The target was a RelE/ParE family toxin of a type II toxin-antitoxin system, from the PVC group of bacteria, and the sequence used may represent a single domain.

Target sequence: MTRLFLTRRATLDLIEIEDYSTETWGKQTAEAYIGKFETAFGLLRESPDLLRRVPEFSPHLYFYRVGQHWVIACRTDEATFVLTICHGSMDLPSRVAELEPLLMQEVEILASRLRKG

Starting nanobody (VHH) sequence: QVQLVESGGGLVQTGDSLRLSCAASGRGFSRTPMGWFRQAPGKERELVAAILIRSGSTYYADFAKGRFTISRDNAKNMLYLRMSSLKPEDTAVYYCAAILFWNDALYAEVYLYWGQGTQVTVSS

Structure prediction before any mutation:
């Protein structure tokens, strides 16, 4: 079982998704939708090979579809890191290029902690 | 949003017991991994104990094993830390912390919400 972590950005993305879904479809629907992500994270922790590479976007990133969103992750020797969660209509290559340098800094901090402990 | 308010700290003697409480409000408490951290003067904040989501399993730092018990009351939205056999080295500010969604609860860097802390001082 590989360890799996969400970055701060990914956690904030889930908050935004839950808030939007609640406003648009109501609390019960939003909770069920967020539950799909929690189920997916459990699966990805147990089976990280379910993540799919798309080298055309990035040589380092992995993707997994949940409902209307893409879970975007990277993998290190220490763990799988969920970097961000983007709506399927979003321009993923542009979004990834904008965010990846900052998100990888957070990943290195966490990965370094895991190596020491 | 999640708000966390600790209480129950104070001055006690070596060997005493103390129960810390953390009142949580906002988003659903029962889905949220939570933990207690402490920070002594001049030291880094360190994990004391955590309750992992889904299984309700608990984790304790080595110094806490056998002496401290973490628990939660979902009906009251409360997290507790019962500390027994207290030692002077347990003197610290104790913080309640929460992860809103899934995450590995063993690392402070993944906790999104933090309380203001409650001082525990153990005299010799």

Residues are numbered sequentially along each chain, without antibody-specific numbering. The site on the toxin included an N-terminal loop and strand (Thr2 to Leu6), helical stretches from Arg8 to Glu18 and from Ile34 to Arg45, and the helical residues Leu110, Arg113 and Leu114 near the C-terminus. All structures and binding outcomes here came from computer prediction, and none was tested at the bench.

Each trial altered the baseline, the best nanobody up to that point. The first baseline was the starting design, which could not be placed reliably on the toxin.

Trial 1 introduced p.Tyr107Ile in CDR3, and predicted binding was improved. The nanobody now took up a defined position, with Ile107 against the toxin's Phe5. A compact aliphatic side chain may have suited this nonpolar surface better than a large phenol, although the tyrosine had no dependable contacts for comparison. This variant became the baseline.

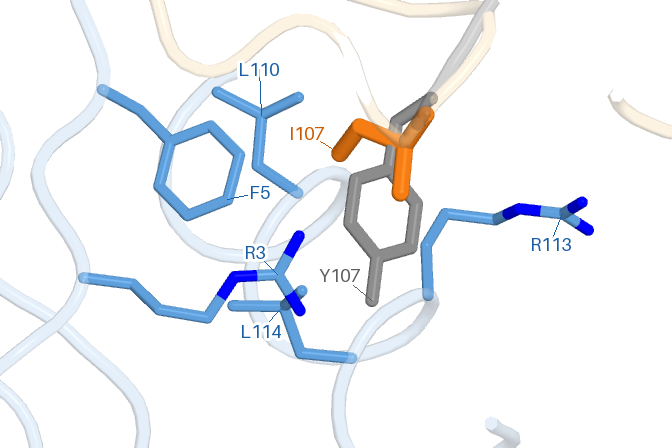
The p.Tyr107Ile substitution near toxin Phe5, Leu110 and Leu114, with the old side chain in gray, the new one in orange and toxin residues in blue. Here and below, any dashes link polar atoms that lie close in one sampled model; the text counts only contacts that most of the models share.

Trial 2 combined p.Arg27Lys in CDR1 with p.Phe101Tyr and p.Glu109Tyr in CDR3. Predicted binding was greatly reduced, and the binding mode became uncertain. In the baseline, Arg27 formed salt bridges with the toxin's Glu18 and Asp19, Phe101 lay against its Leu14, Ile15, Glu18 and Ile34, and Glu109 paired with its Arg113. Lysine preserved the first charge, but the tyrosines brought a hydroxyl to a largely nonpolar patch and removed an acid. Their separate costs were unknown.

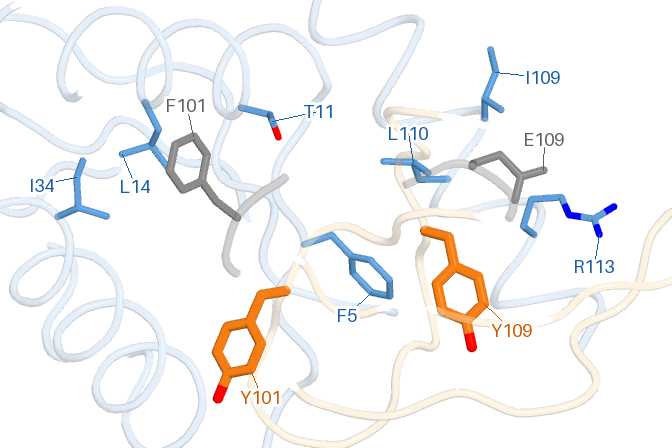
The p.Phe101Tyr and p.Glu109Tyr substitutions, overlaid on the baseline pose, with toxin Leu14, Ile34 and Arg113.

In trial 3, p.Arg31Gly in CDR1 and p.Leu106Met and p.Ile107Arg in CDR3 were together predicted to diminish binding sharply. No reliable complex emerged. Glycine could not reproduce the salt bridge from Arg31 to the toxin's Glu38, and arginine put a charge where Ile107 had met the toxin's Phe5. Either could have mattered, whereas Leu106 had only grazed the toxin's Arg3.

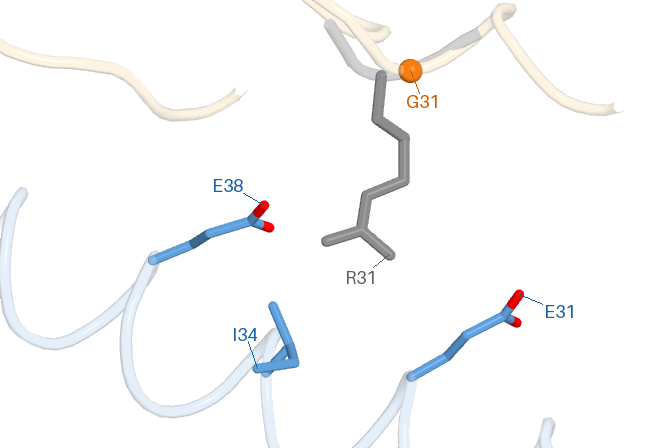
The p.Arg31Gly substitution, overlaid on the baseline pose, with toxin Glu31, Ile34 and Glu38.

Trial 4 made the CDR3 substitutions p.Phe101Asn, p.Asp104Met and p.Ile107Leu, and predicted binding was much reduced. The nanobody's placement was again unresolved. Asn101 lacked the ring that had covered the toxin's Leu14, Ile15 and Ile34, and Met104 lacked the charge with which Asp104 had engaged the toxin's Arg3. These seemed likelier causes than the conservative exchange at 107.

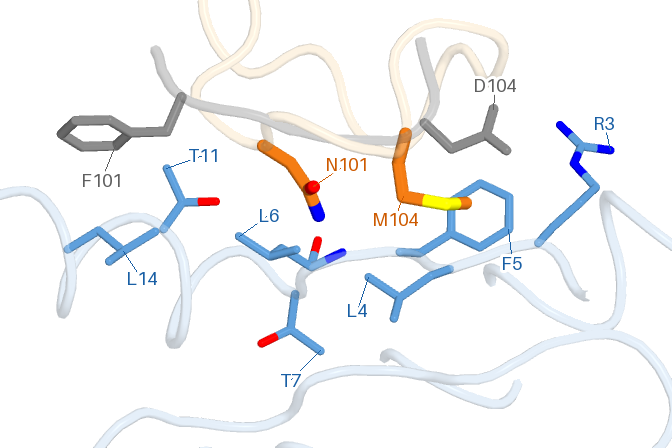
The p.Phe101Asn and p.Asp104Met substitutions, overlaid on the baseline pose, with toxin Arg3, Phe5, Thr11 and Leu14.

Trial 5 tested p.Tyr111Phe alone in CDR3, which was predicted to diminish binding. Tyr111 had made no persistent contact with the toxin, yet removing its hydroxyl left the docking uncertain. The contacts did not explain this result.

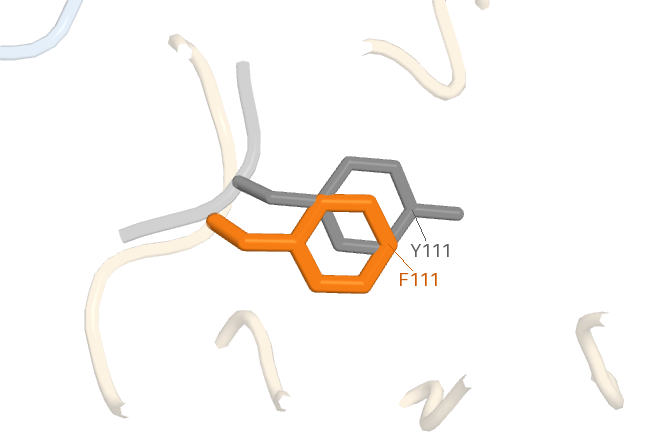
The p.Tyr111Phe substitution, with no toxin residue near enough to be drawn.

With p.Ile107Lys in trial 6, predicted binding was strongly reduced. The contact between Ile107 and the toxin's Phe5 gave way to an ill-defined complex. Because this substitution stood alone, it suggested that a positive charge was poorly tolerated here, among the toxin's hydrophobic side chains and near its Arg113. The design from trial 1 remained the baseline.

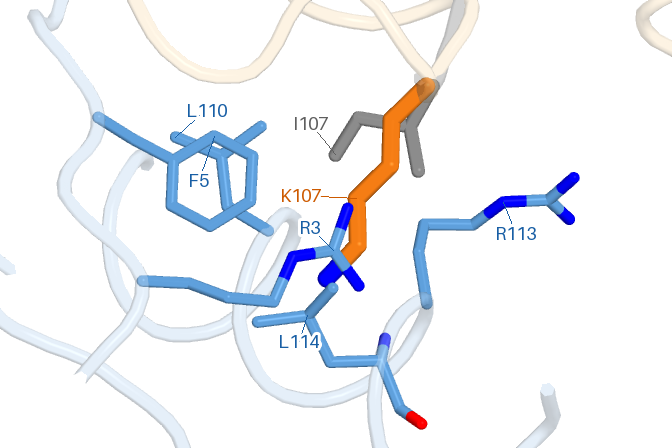
The p.Ile107Lys substitution, overlaid on the baseline pose, with toxin Phe5, Leu110, Arg113 and Leu114.

Trial 7 made the CDR3 substitutions p.Ile99Thr, p.Trp102Phe and p.Ile107Leu, and predicted binding was greatly improved. Trp102 had rested on the toxin's Leu4, Leu6, Phe41 and Arg45. The smaller Phe102 sat against Phe41, Gly42 and Arg45 and made a backbone hydrogen bond to Glu38. Leu107 kept the contact with the toxin's Phe5 and also reached its Leu110, Arg113 and Leu114, while Thr99 brushed its Thr11, which Ile99 had not consistently reached.

Neighboring contacts shifted too. The nanobody's Phe101 gained the toxin's Leu6, Thr11 and Glu38 but left Glu18, and Asp104 lost its salt bridge to the toxin's Arg3. The loop appeared to have settled into a better fit, though no single substitution could be credited. All three entered the baseline.

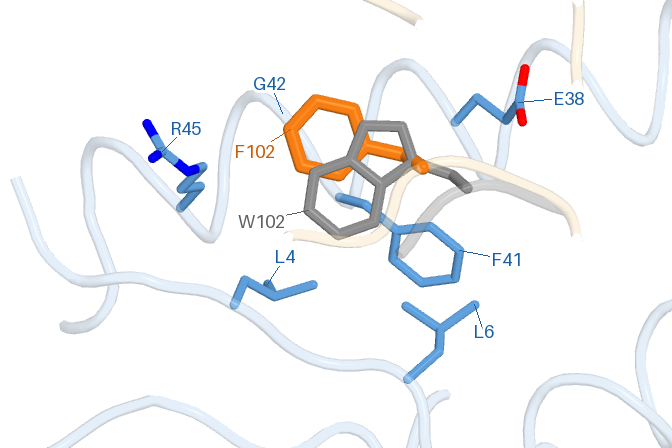
The p.Trp102Phe substitution with toxin Leu4, Leu6, Glu38, Phe41, Gly42 and Arg45.

Trial 8 joined p.Leu52Ile in CDR2 to p.Leu100Pro and p.Leu106Val in CDR3, a set predicted to boost binding. Pro100 added the toxin's Thr11 to the Ile15 contact that leucine had made, and its ring may also have stiffened the loop. Val106 lay against the toxin's Phe5, whereas Leu106 had lain against Arg3. Neither residue at 52 engaged the toxin consistently. Elsewhere, Phe102 gained the toxin's Leu4, Arg27 lost its Asp19, and Phe101 lost its Leu6 and Glu38. Closer nonpolar packing plausibly outweighed these losses, and the three substitutions were retained together.

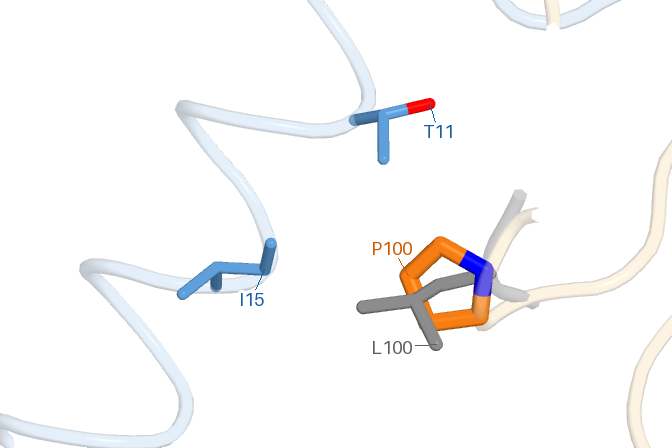
The p.Leu100Pro substitution with toxin Thr11 and Ile15.

Trial 9 introduced p.Gly28Asp in CDR1 with p.Leu107Ile and p.Tyr111Phe in CDR3. Predicted binding was essentially unchanged, so the baseline was kept. Position 28 made no lasting contact in either form. Ile107 preserved the contacts with the toxin's Phe5, Leu110 and Leu114, losing only Arg113. Tyr111 had made a backbone hydrogen bond to the toxin's Arg8, which Phe111 merely skimmed. The contrast with trial 5 suggested that the effect of p.Tyr111Phe depended on the surrounding sequence.

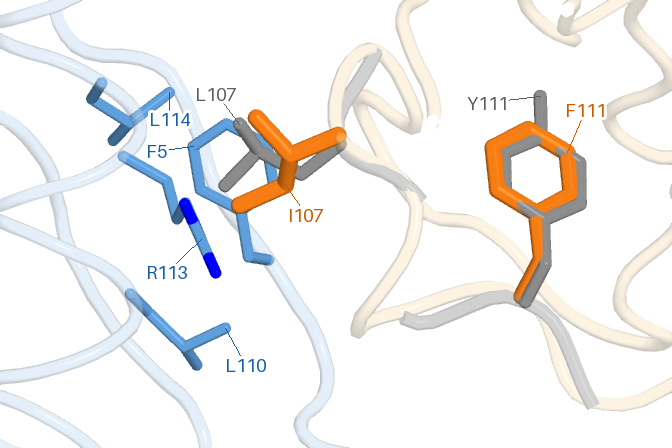
The p.Leu107Ile and p.Tyr111Phe substitutions with toxin Phe5, Leu110, Arg113 and Leu114.

In trial 10, p.Arg27Tyr in CDR1, p.Tyr59Met in CDR2 and p.Val106Ile in CDR3 reduced predicted binding. Tyr27 gave up the salt bridge to the toxin's Glu18 and found no replacement. Met59 kept a glancing contact with the toxin's Arg3 but not with Arg45. Ile106 reached the toxin's Arg3 as well as Phe5, while nearby Asp104 stopped packing against its Leu4. The lost charge pair was a reasonable, but unisolated, explanation.

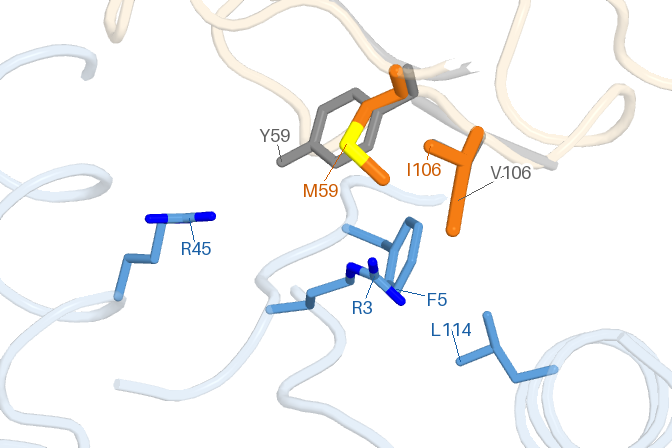
The p.Val106Ile and p.Tyr59Met substitutions with toxin Arg3, Phe5 and Arg45.

Trial 11 examined p.Phe101Asn by itself, and predicted binding was greatly reduced. Phe101 had covered the toxin's Thr11, Leu14, Ile15 and Ile34, whereas Asn101 offered only a hydrogen bond to Glu38. The adjacent Phe102 shifted onto the toxin's Leu14 and Ile34, abandoning Leu4, Gly42 and its backbone bond to Glu38. Arg27 regained the toxin's Asp19, but the new polar contacts evidently did not compensate. Removing one ring thus seemed to disturb two hydrophobic anchors.

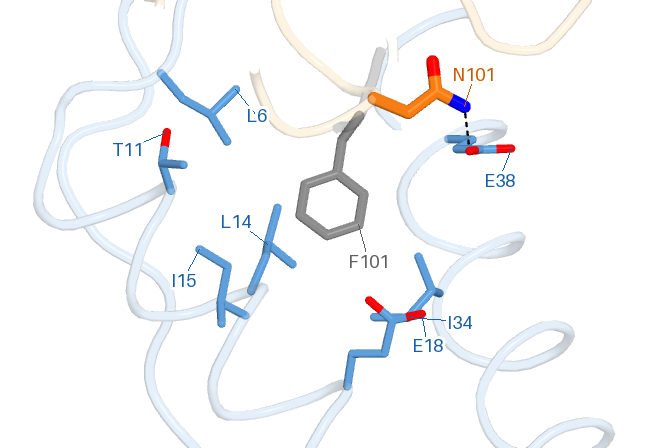
The p.Phe101Asn substitution with toxin Thr11, Leu14, Ile15, Ile34 and Glu38.

Trial 12 combined p.Thr99Val, p.Phe101Asn and p.Asp104Met, which were predicted to diminish binding severely and left no dependable model of the complex. Thr99 had been only marginally in contact with the toxin's Thr11. Asp104, however, had lain along the toxin's Arg3, Leu4 and Arg45, hydrogen bonding to the Leu4 backbone and forming a salt bridge with Arg45. Methionine could not supply that charge, but its cost was uncertain because p.Phe101Asn was damaging on its own.

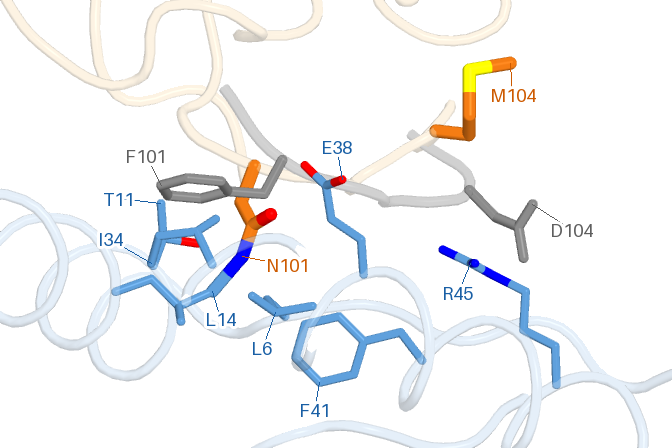
The p.Phe101Asn and p.Asp104Met substitutions with toxin Leu14, Ile34, Glu38 and Arg45.

Trial 13 introduced p.Val110Tyr in CDR3, and predicted binding was much reduced. Tyrosine retained valine's contacts with the toxin's Phe5 and Leu110 and added Leu6. However, the salt bridge from framework Glu44 to the toxin's Arg113 disappeared, as did the backbone bond from Phe102 to its Glu38 and the packing of Asp104 against its Leu4. The larger ring probably nudged the nanobody out of position, so that a local gain disrupted distant contacts.

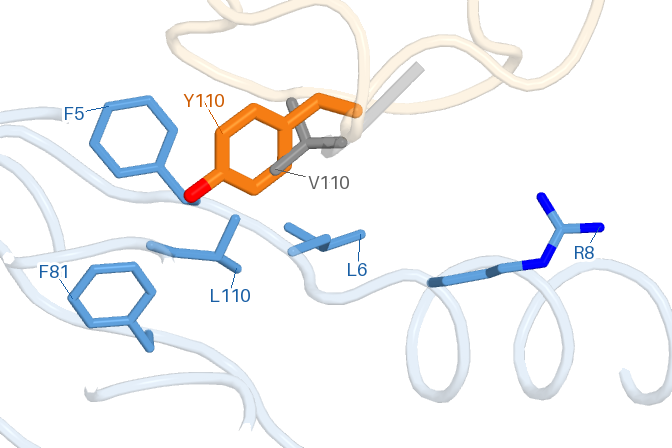
The p.Val110Tyr substitution with toxin Phe5, Leu6, Arg8, Phe81 and Leu110.

In trial 14, the CDR3 substitutions p.Thr99Gln, p.Asn103Arg and p.Leu107Asp greatly reduced predicted binding, and the nanobody could no longer be positioned with confidence. Asn103 had lain against the toxin's Phe5 and Leu6 and hydrogen bonded to the Leu6 backbone, a role for which arginine may have been too long. Asp107 brought a charge to the hydrophobic patch that leucine had covered, and Gln99 added bulk near the toxin's Thr11. Any of these could have contributed.

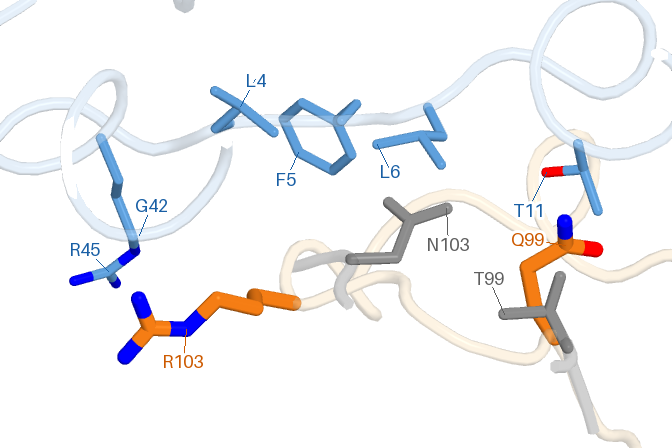
The p.Asn103Arg and p.Thr99Gln substitutions, overlaid on the baseline pose, with toxin Phe5, Leu6 and Thr11.

Trial 15 brought together p.Tyr59His, p.Phe101Trp and p.Tyr111Lys. They were predicted to diminish binding substantially, with no clear binding mode remaining. Tryptophan may have been too large for the space Phe101 occupied between the toxin's Leu14 and Ile34. Lys111 placed a positive charge where tyrosine had bonded to the toxin's Arg8, inviting repulsion. Tyr59 had made only light contact with the toxin's Arg3 and Arg45.

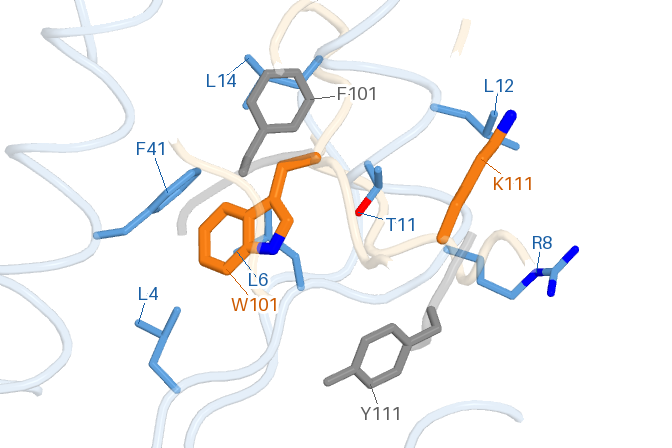
The p.Phe101Trp and p.Tyr111Lys substitutions, overlaid on the baseline pose, with toxin Arg8, Thr11 and Leu14.

For trial 16, with p.Thr99Ser, p.Tyr111Phe and p.Leu112Arg in CDR3, predicted binding was sharply reduced and the complex was poorly defined. Arg112 replaced a leucine that had rested on the toxin's Leu12, near its positively charged Arg8 and Arg9. This was a plausible cause, but the changes at 99 and 111, which had met the toxin's Thr11 and Arg8, could not be excluded.

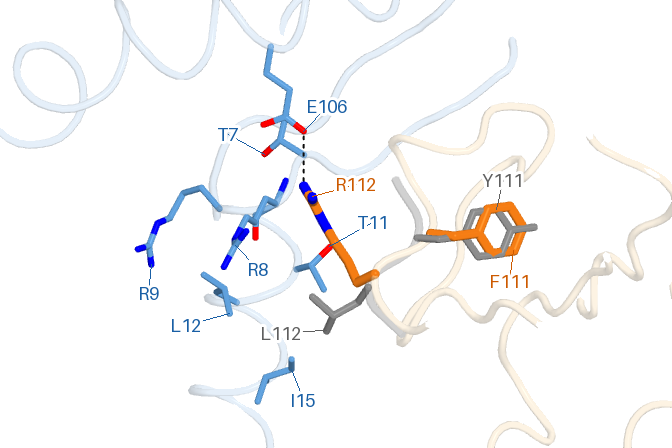
The p.Leu112Arg and p.Tyr111Phe substitutions with toxin Arg8, Arg9, Thr11 and Leu12.

The best design overall was that of trial 8. Relative to the start, it carried p.Leu52Ile, p.Ile99Thr, p.Leu100Pro, p.Trp102Phe, p.Leu106Val and p.Tyr107Leu. Its predicted binding was greatly improved, and its interface was modelled with confidence.

Final nanobody sequence: QVQLVESGGGLVQTGDSLRLSCAASGRGFSRTPMGWFRQAPGKERELVAAIIIRSGSTYYADFAKGRFTISRDNAKNMLYLRMSSLKPEDTAVYYCAATPFFNDAVLAEVYLYWGQGTQVTVSS

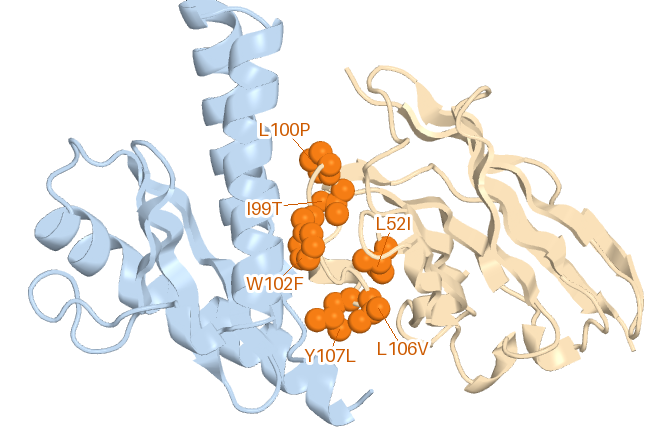
The whole final complex, with the toxin in pale blue, the nanobody in pale orange and side chains that differ from the start as orange spheres.

The predictions favored an interface carried mainly by CDR3. Phenylalanines at nanobody positions 101 and 102 covered the toxin's helical surfaces around Leu14 and Phe41, flanked by Pro100 on its Ile15 and Leu112 on its Leu12. Small or medium aliphatic residues, Val106, Leu or Ile at 107, and Val110, gathered around the toxin's Phe5, with 107 and 110 also meeting its Leu110. Short polar side chains, Asn103 and Asp104, suited the backbone of the toxin's N-terminal strand. Complementary charges completed the site, pairing nanobody Arg27 and Arg54 with toxin Glu18 and Glu38, Asp104 with toxin Arg45, and Glu44 and Glu109 with toxin Arg113.

The clearest changes to avoid, each predicted to be costly on its own, were a small polar residue at 101, a positive charge at 107 and a bulky ring at 110. Removing the charge pairs or placing basic residues at 103, 111 or 112 was also disfavored, although that evidence came only from combined substitutions.